Target, the bacterial cell division protein ZapA: MKSIKIKIYNREYNIKTDADEEYIHSLASFLEQRLKENTSQVIDLNIPYPLLLAVFKIADDFFRTKTELEEFKKRAEDRSKQLVQILDDALKNGDSRSAAPSEVSKPARQPGDQQEELFK

Starting nanobody, numbered sequentially rather than by an antibody scheme: QVQLQESGGGLVQPGGSLRLSCAASGSTLRGRLVGWYRQVPGKERELVATISFNGTTYFADSARGRFTISRGNAKNTVYLQMNNLKPEDTAVYYCWSKRPTPRGEPTWGQGTQVTVSS

The predicted pose of the binder on its target:
Amino acid sequence: MKSIKIKIYNREYNIKTDADEEYIHSLASFLEQRLKENTSQVIDLNIPYPLLLAVFKIADDFFRTKTELEEFKKRAEDRSKQLVQILDDALKNGDSRSAAPSEVSKPARQPGDQQEELFK
Amino acid sequence: QVQLQESGGGLVQPGGSLRLSCAASGSTLRGRLVGWYRQVPGKERELVATISFNGTTYFADSARGRFTISRGNAKNTVYLQMNNLKPEDTAVYYCWSKRPTPRGEPTWGQGTQVTVSS
Repeated sequence: MKSIKIKIYNREYNIKTDADEEYIHSLASFLEQRLKENTSQVIDLNIPYPLLLAVFKIADDFFRTKTELEEFKKRAEDRSKQLVQILDDALKNGDSRSAAPSEVSKPARQPGDQQEELFK
Repeated sequence: QVQLQESGGGLVQPGGSLRLSCAASGSTLRGRLVGWYRQVPGKERELVATISFNGTTYFADSARGRFTISRGNAKNTVYLQMNNLKPEDTAVYYCWSKRPTPRGEPTWGQGTQVTVSS
């Protein structure tokens, strides 16, 4: 167990943990960003330690899920490239012009079609 | 696995600026915690800055207000913009990347020398 000092707004907290320093600071920065999204001014906020730890656990669960999603996306992209290579190989024997685009990364729909509201 | 290559280091006068780049290959930086450590010979590495997958940043007190960190458009490059450099910023700067988990060995770059002298 080591003590890592973090700052959220103008308050310092000592976190006893065996987690890596850079990870703890990333959690603290994530929390501070979320707090700033809900106010435009610096506030004197004293976070009870149990609440701070609970929020860190929630953020940790979120980071883990996001990482798994990104790794899944990478595997899907790699598989798509593999399929394109198989198709290119299959076409080389019967097609005098086979310069099909190897990049099949564009989504079928535009990203702007999705609007999710924080509150309904 | 992921391989990291730093660039942009060099010699600069006090008050000057440098932009360090960290290019990833072999895998994606998406979803990973990425950042910079620096090391002065004979001392332990010092955390300088981090950037998370959602763009949230952290800076050590020594860097806050003078440095910024960002991801490139392709999201496989991370930049450290260093402004108003001071002699105490002289160090080897290491890019690193890891899963955003409580514990885990980072992947390290080779390091790039930054020297600030008058």

The site is mostly helical, spanning target residues E21 to R34 and D60 to E77, plus a loop from D18 to D20. Acidic side chains surround an aromatic patch that includes Y23, F30 and F63. The nanobody's CDR1 lies near target K74, CDR2 runs from H25 across to K66, and CDR3 reaches from D18 to E71.

Every effect on binding described here, like every structure, is computed rather than measured. Each variant is built on the baseline, the best design so far, and compared with it.

## Variant 1

Computed for S27D, P100H and P106K: tighter binding to the target. In CDR1, D27 gains a salt bridge to target K74. In CDR3, H100 keeps proline's packing on target F63 and adds packing on Y23 and hydrogen bonds to S26 and, through backbone, T67. K106 pairs with target E22. These additions apparently outweigh a few contacts lost elsewhere, and all three substitutions enter the baseline.

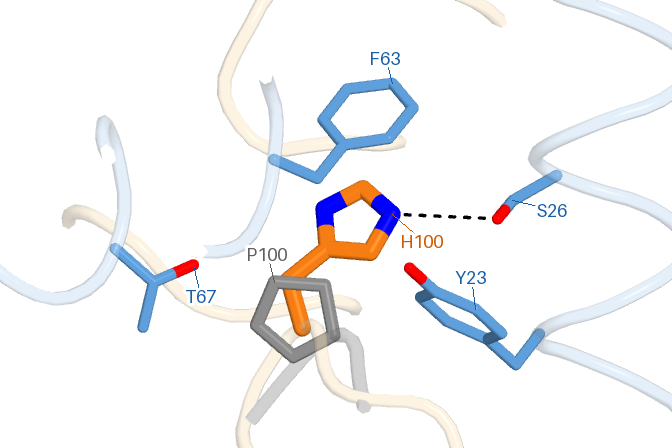
P100H beside target Y23, S26, F63 and T67, with the old side chain gray, the new one orange and target residues blue. Dashes in these pictures mark polar contacts in a single prediction; the text goes by what most predictions agree on, which may be fewer bonds.

## Variant 2

Carrying L33I, S52M and Y58R, the nanobody is predicted to be a far weaker binder than the baseline. I33 keeps leucine's packing on target E22 but loses S26, which M52 now covers. R58 still lies against target H25. Farther away, binder R30 loses its salt bridges to target E70 and E77, which may contribute. The baseline stays.

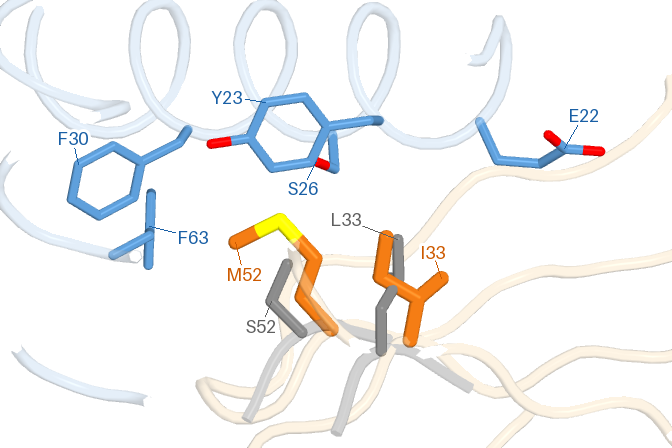
L33I and S52M with target E22, S26 and F63.

## Variant 3

Y58S with R103A is worth a look, because it is predicted to impair binding. Serine is too short to replace the CDR2 tyrosine's packing on target H25. A103 leaves target D18 for E116, and binder K98 loses its salt bridge to target E22. Neither substitution is kept.

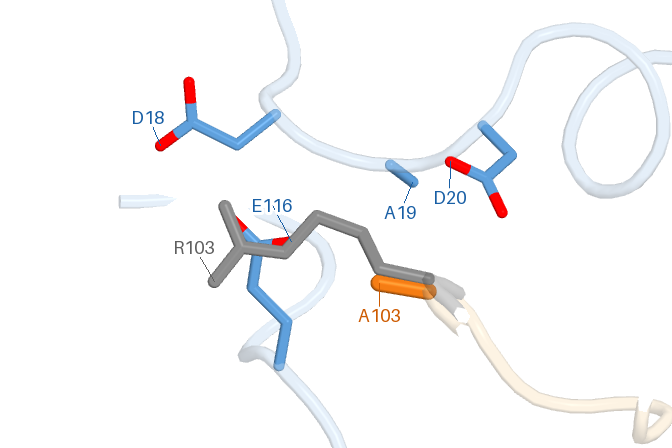
R103A with target D18, D20 and E116.

## Variant 4

When you put D27E, L33N, S52G and G104L into the binder, predicted affinity falls sharply. No reliable pose emerges, so the new contacts are unknown. N33 puts a polar group where leucine packs on target E22 and S26, and L104 may crowd the backbone hydrogen bond to target D20.

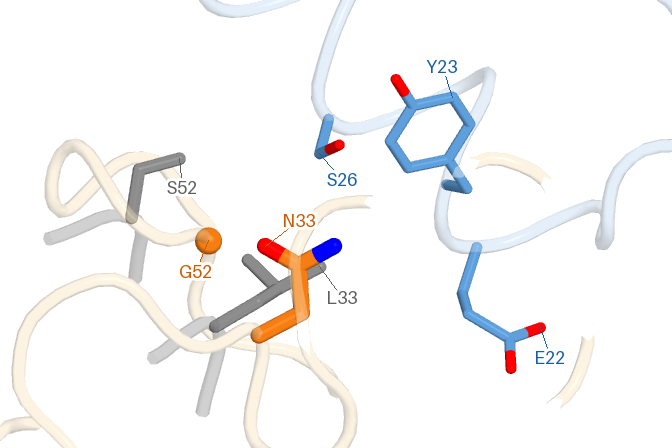
L33N and S52G with target E22, Y23 and S26.

## Variant 5

Between the baseline and the D27S, R30S, T56P, H100I variant, the better predicted binder is the baseline. The serines give up CDR1's salt bridges to target K74, E70 and E77. P56 and I100 still pack, but lose hydrogen bonds to target Q33, S26 and T67. Packing alone seems a poor replacement for these polar contacts.

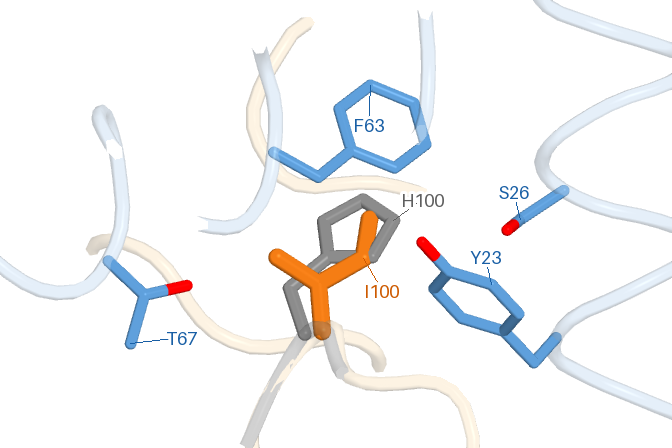
H100I with target Y23, S26, F63 and T67.

## Variant 6

For N54L and T101I, the prediction is essentially no change from the baseline. L54 settles against target F62 and F63, which asparagine only grazes, while I101 remains at the margin of the interface. The extra hydrophobic contact brings no evident benefit, and neither substitution is kept.

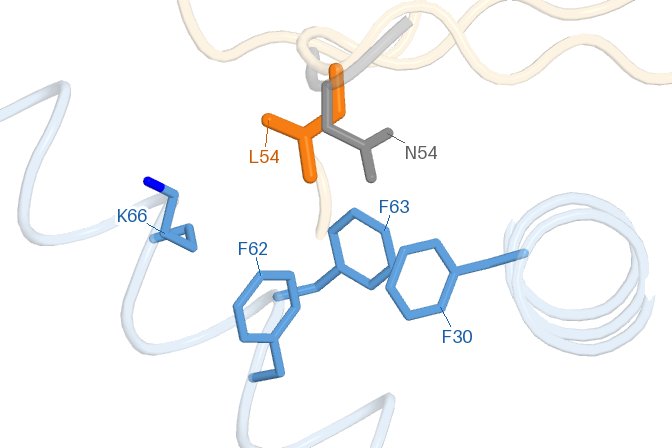
N54L with target F30, F62 and F63.

## Variant 7

Computed for K98H, P102G and R103Q: much weaker binding. Lysine at 98 forms salt bridges to target D20 and E22, whereas the shorter, mostly neutral histidine only hydrogen-bonds to D20. G102 keeps the backbone bond to D20 but loses proline's packing on target Y23 and R64. Glycine may also loosen CDR3, since binder H100 and G104 lose hydrogen bonds too.

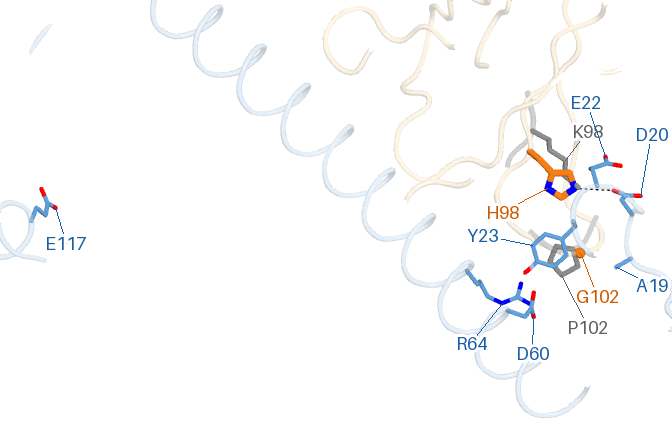
P102G and K98H with target D20, E22, Y23 and R64.

## Variant 8

With F53W and H100V, the nanobody is predicted to be a weaker binder than the baseline. The larger W53 extends its packing to target F62. V100 still meets target Y23 and F63 but loses the hydrogen bonds to S26 and T67, as isoleucine does in variant 5. That loss is a plausible cause, although it is not isolated.

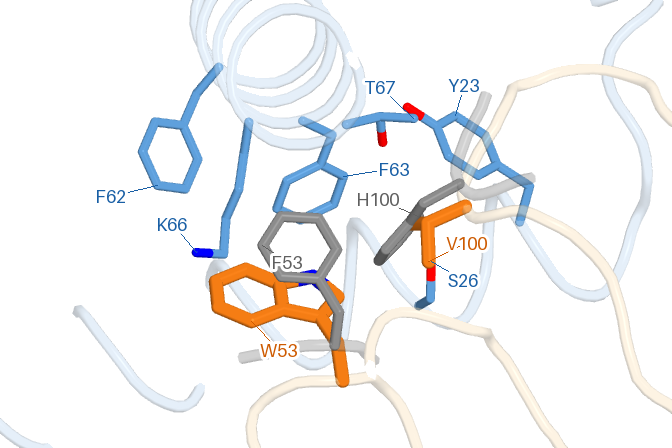
H100V and F53W with target Y23, S26, F62 and F63.

## Variant 9

F53D with T101L merits a look, because it improves predicted binding. In CDR2, D53 trades aromatic packing on target F63 and K66 for a salt bridge to K66, despite the like charge of target E70 nearby. In CDR3, L101 packs on target R64 and T67, where threonine has little contact. Either could supply the gain, and both join the baseline.

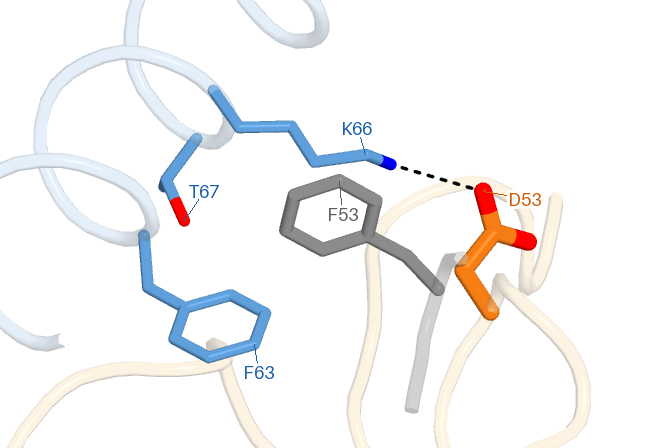
F53D with target F63, K66 and T67.

## Variant 10

Put D53H, K98R and H100S into the binder, and predicted affinity drops steeply. R98 preserves the salt bridges to target D20 and E22, so the likelier costs lie elsewhere. H53 gives up the charge pair with target K66. S100 makes a backbone hydrogen bond to target T67 but loses histidine's contacts with Y23, F63 and S26.

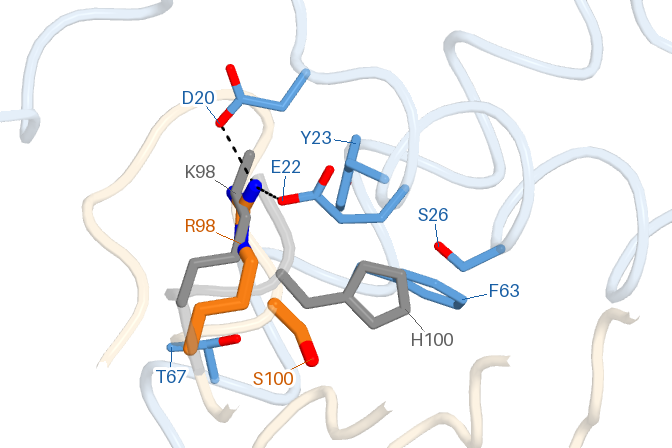
K98R and H100S with target D20, E22, Y23 and S26.

## Variant 11

Of the baseline and the Y58N, K98W, R103F variant, the baseline is predicted to bind far better. The variant cannot be placed with confidence. It removes the tyrosine that meets target H25 and the positive charges facing target D18, D20 and E22, but these costs cannot be separated.

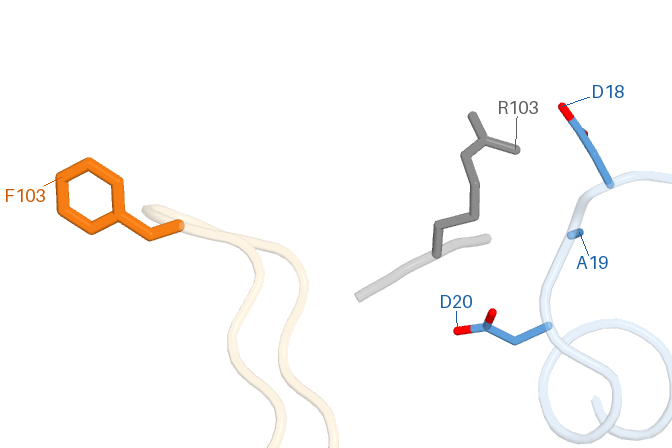
R103F laid onto the baseline's pose, with target D18, A19 and D20.

## Variant 12

For L33H, T56L, R99K and H100I, the prediction is a large regression. K99 retains the salt bridge to target E71, and L56 exchanges a hydrogen bond to target Q33 for wider packing. H33 hydrogen-bonds to target S26 but loses leucine's packing, while I100 loses target Y23 and S26. Binder L47 and K106 also stop packing on target E22, suggesting a poorer fit there.

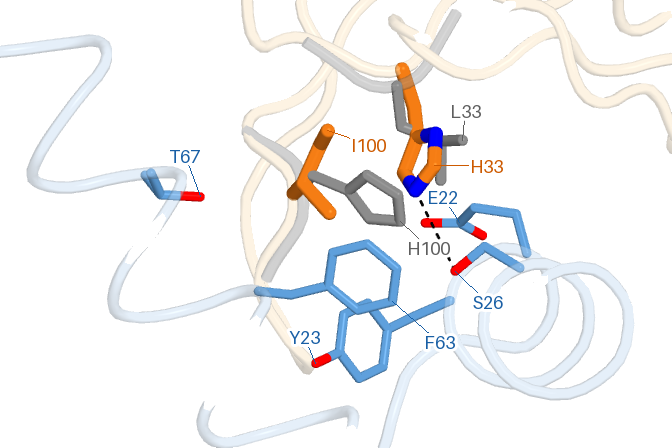
H100I and L33H with target E22, Y23, S26 and F63.

## Variant 13

Computed for S52K, Y58D, P102S and R103Y: far weaker binding. With no dependable pose, any explanation is tentative. The variant lacks the rings that pack on target H25 and Y23, and D58 brings a negative charge toward an already acidic surface.

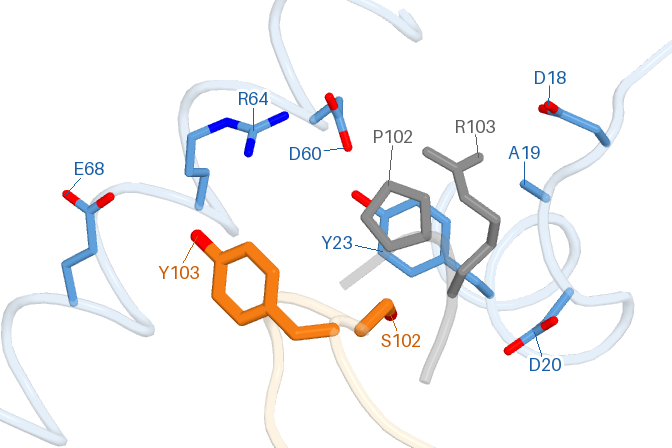
R103Y and P102S laid onto the baseline's pose, with target D18, D20 and Y23.

## Variant 14

Carrying T28D, S52I, R103F and G104A, the nanobody is expected to be a stronger binder than the baseline. D28 adds a salt bridge and a backbone hydrogen bond to target K74, and I52 reaches target F63. F103 trades the salt bridge to target D18 for packing that extends to A19, so phenylalanine is tolerated here despite variant 11. The small A104 preserves the backbone bond to target D20. All four are carried forward.

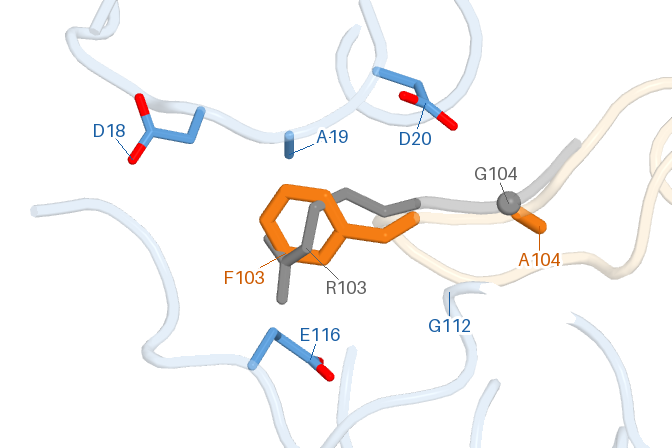
R103F and G104A with target D18, A19 and D20, the old binder laid onto the new pose.

## Variant 15

R30S, H100A and F103R deserve a look, because together they weaken predicted binding. S30 keeps a backbone bond to target K74 but loses the salt bridges to E70 and E77. A100 hardly reaches target Y23 and F63. R103 packs much as phenylalanine does, which points toward the two shortened side chains.

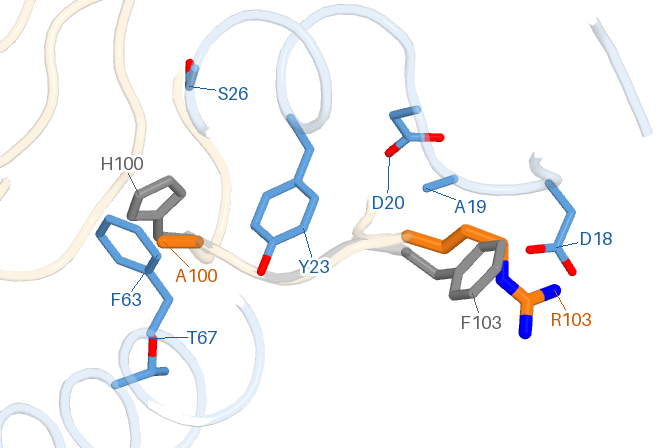
F103R and H100A with target D18, A19, Y23 and F63.

## Variant 16

When R30H, T56Q, L101W and K106H go into the binder, predicted affinity falls a long way. No trustworthy pose is available to show why. The histidines probably cannot sustain the salt bridges to target E70, E77 and E22, and tryptophan may be too bulky where leucine meets target R64 and T67.

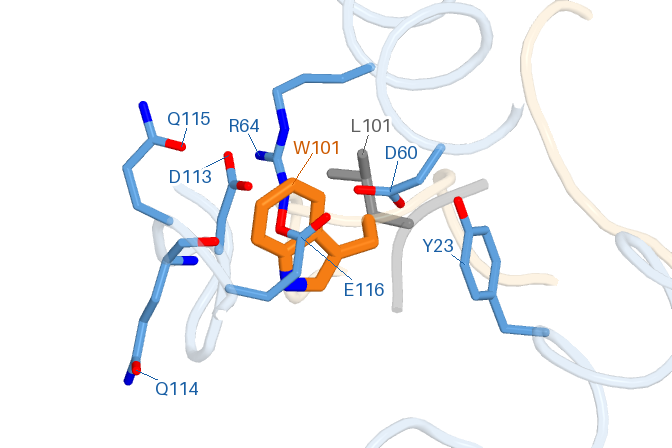
L101W laid onto the baseline's pose, with target Y23, D60 and R64.

## Variant 17

Between the baseline and the D27S, F103R variant, neither is predicted to bind clearly better. S27 loses the salt bridge to target K74, perhaps cheaply because binder D28 can serve the same lysine. R103 still packs on target D18. This supports attributing variant 15's decline to R30S, H100A or both. The baseline stays.

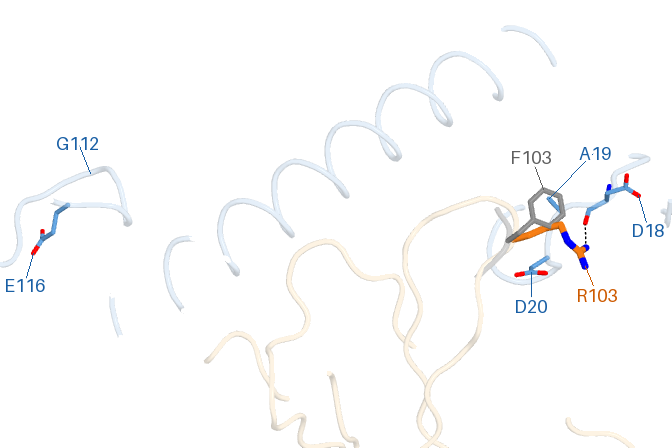
F103R with target D18, A19 and D20.

## What the predictions favor

The best design is variant 14, which includes the substitutions from variants 1 and 9. It has a confidently modelled interface and is predicted to bind far better than the starting nanobody.

Final sequence: QVQLQESGGGLVQPGGSLRLSCAASGDDLRGRLVGWYRQVPGKERELVATIIDNGTTYFADSARGRFTISRGNAKNTVYLQMNNLKPEDTAVYYCWSKRHLPFAEKTWGQGTQVTVSS

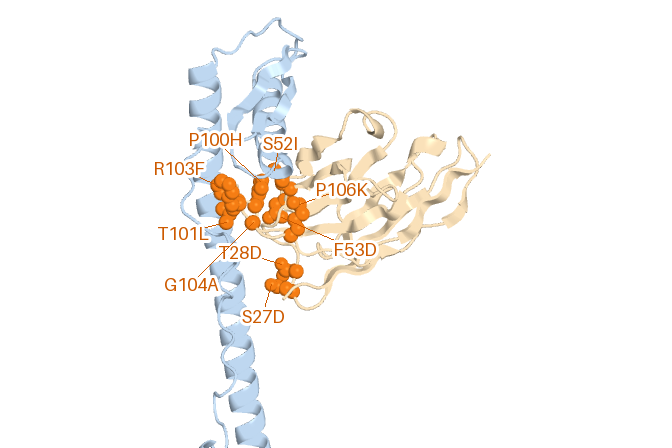
The final complex, with the target pale blue, the binder pale orange and side chains that differ from the start as orange spheres.

Because substitutions always come in groups, preferences at single positions remain inferences. The predictions favor charges matched locally. Long basic side chains at binder positions 30, 98, 99 and 106 meet target E70 and E77, D20 and E22, E71, and E22, respectively. Aspartate at 27 or 28 suits target K74, and aspartate at 53 suits K66.

Around the aromatic patch, the favored design has H100, which both packs on target Y23 and F63 and hydrogen-bonds to S26. Binder L33, I52, Y58, L101 and P102 supply the surrounding packing. Position 103 accepts phenylalanine or arginine, while glycine or alanine at 104 keeps the backbone bond to target D20.

Avoid replacing binder R30, L33, Y58, K98, H100 or P102, since every variant that changes one of them from these identities is predicted to bind more weakly. Extra hydrophobic contact is not enough on its own, and the predictions favor adding it where the existing salt bridges and H100's hydrogen bond largely survive.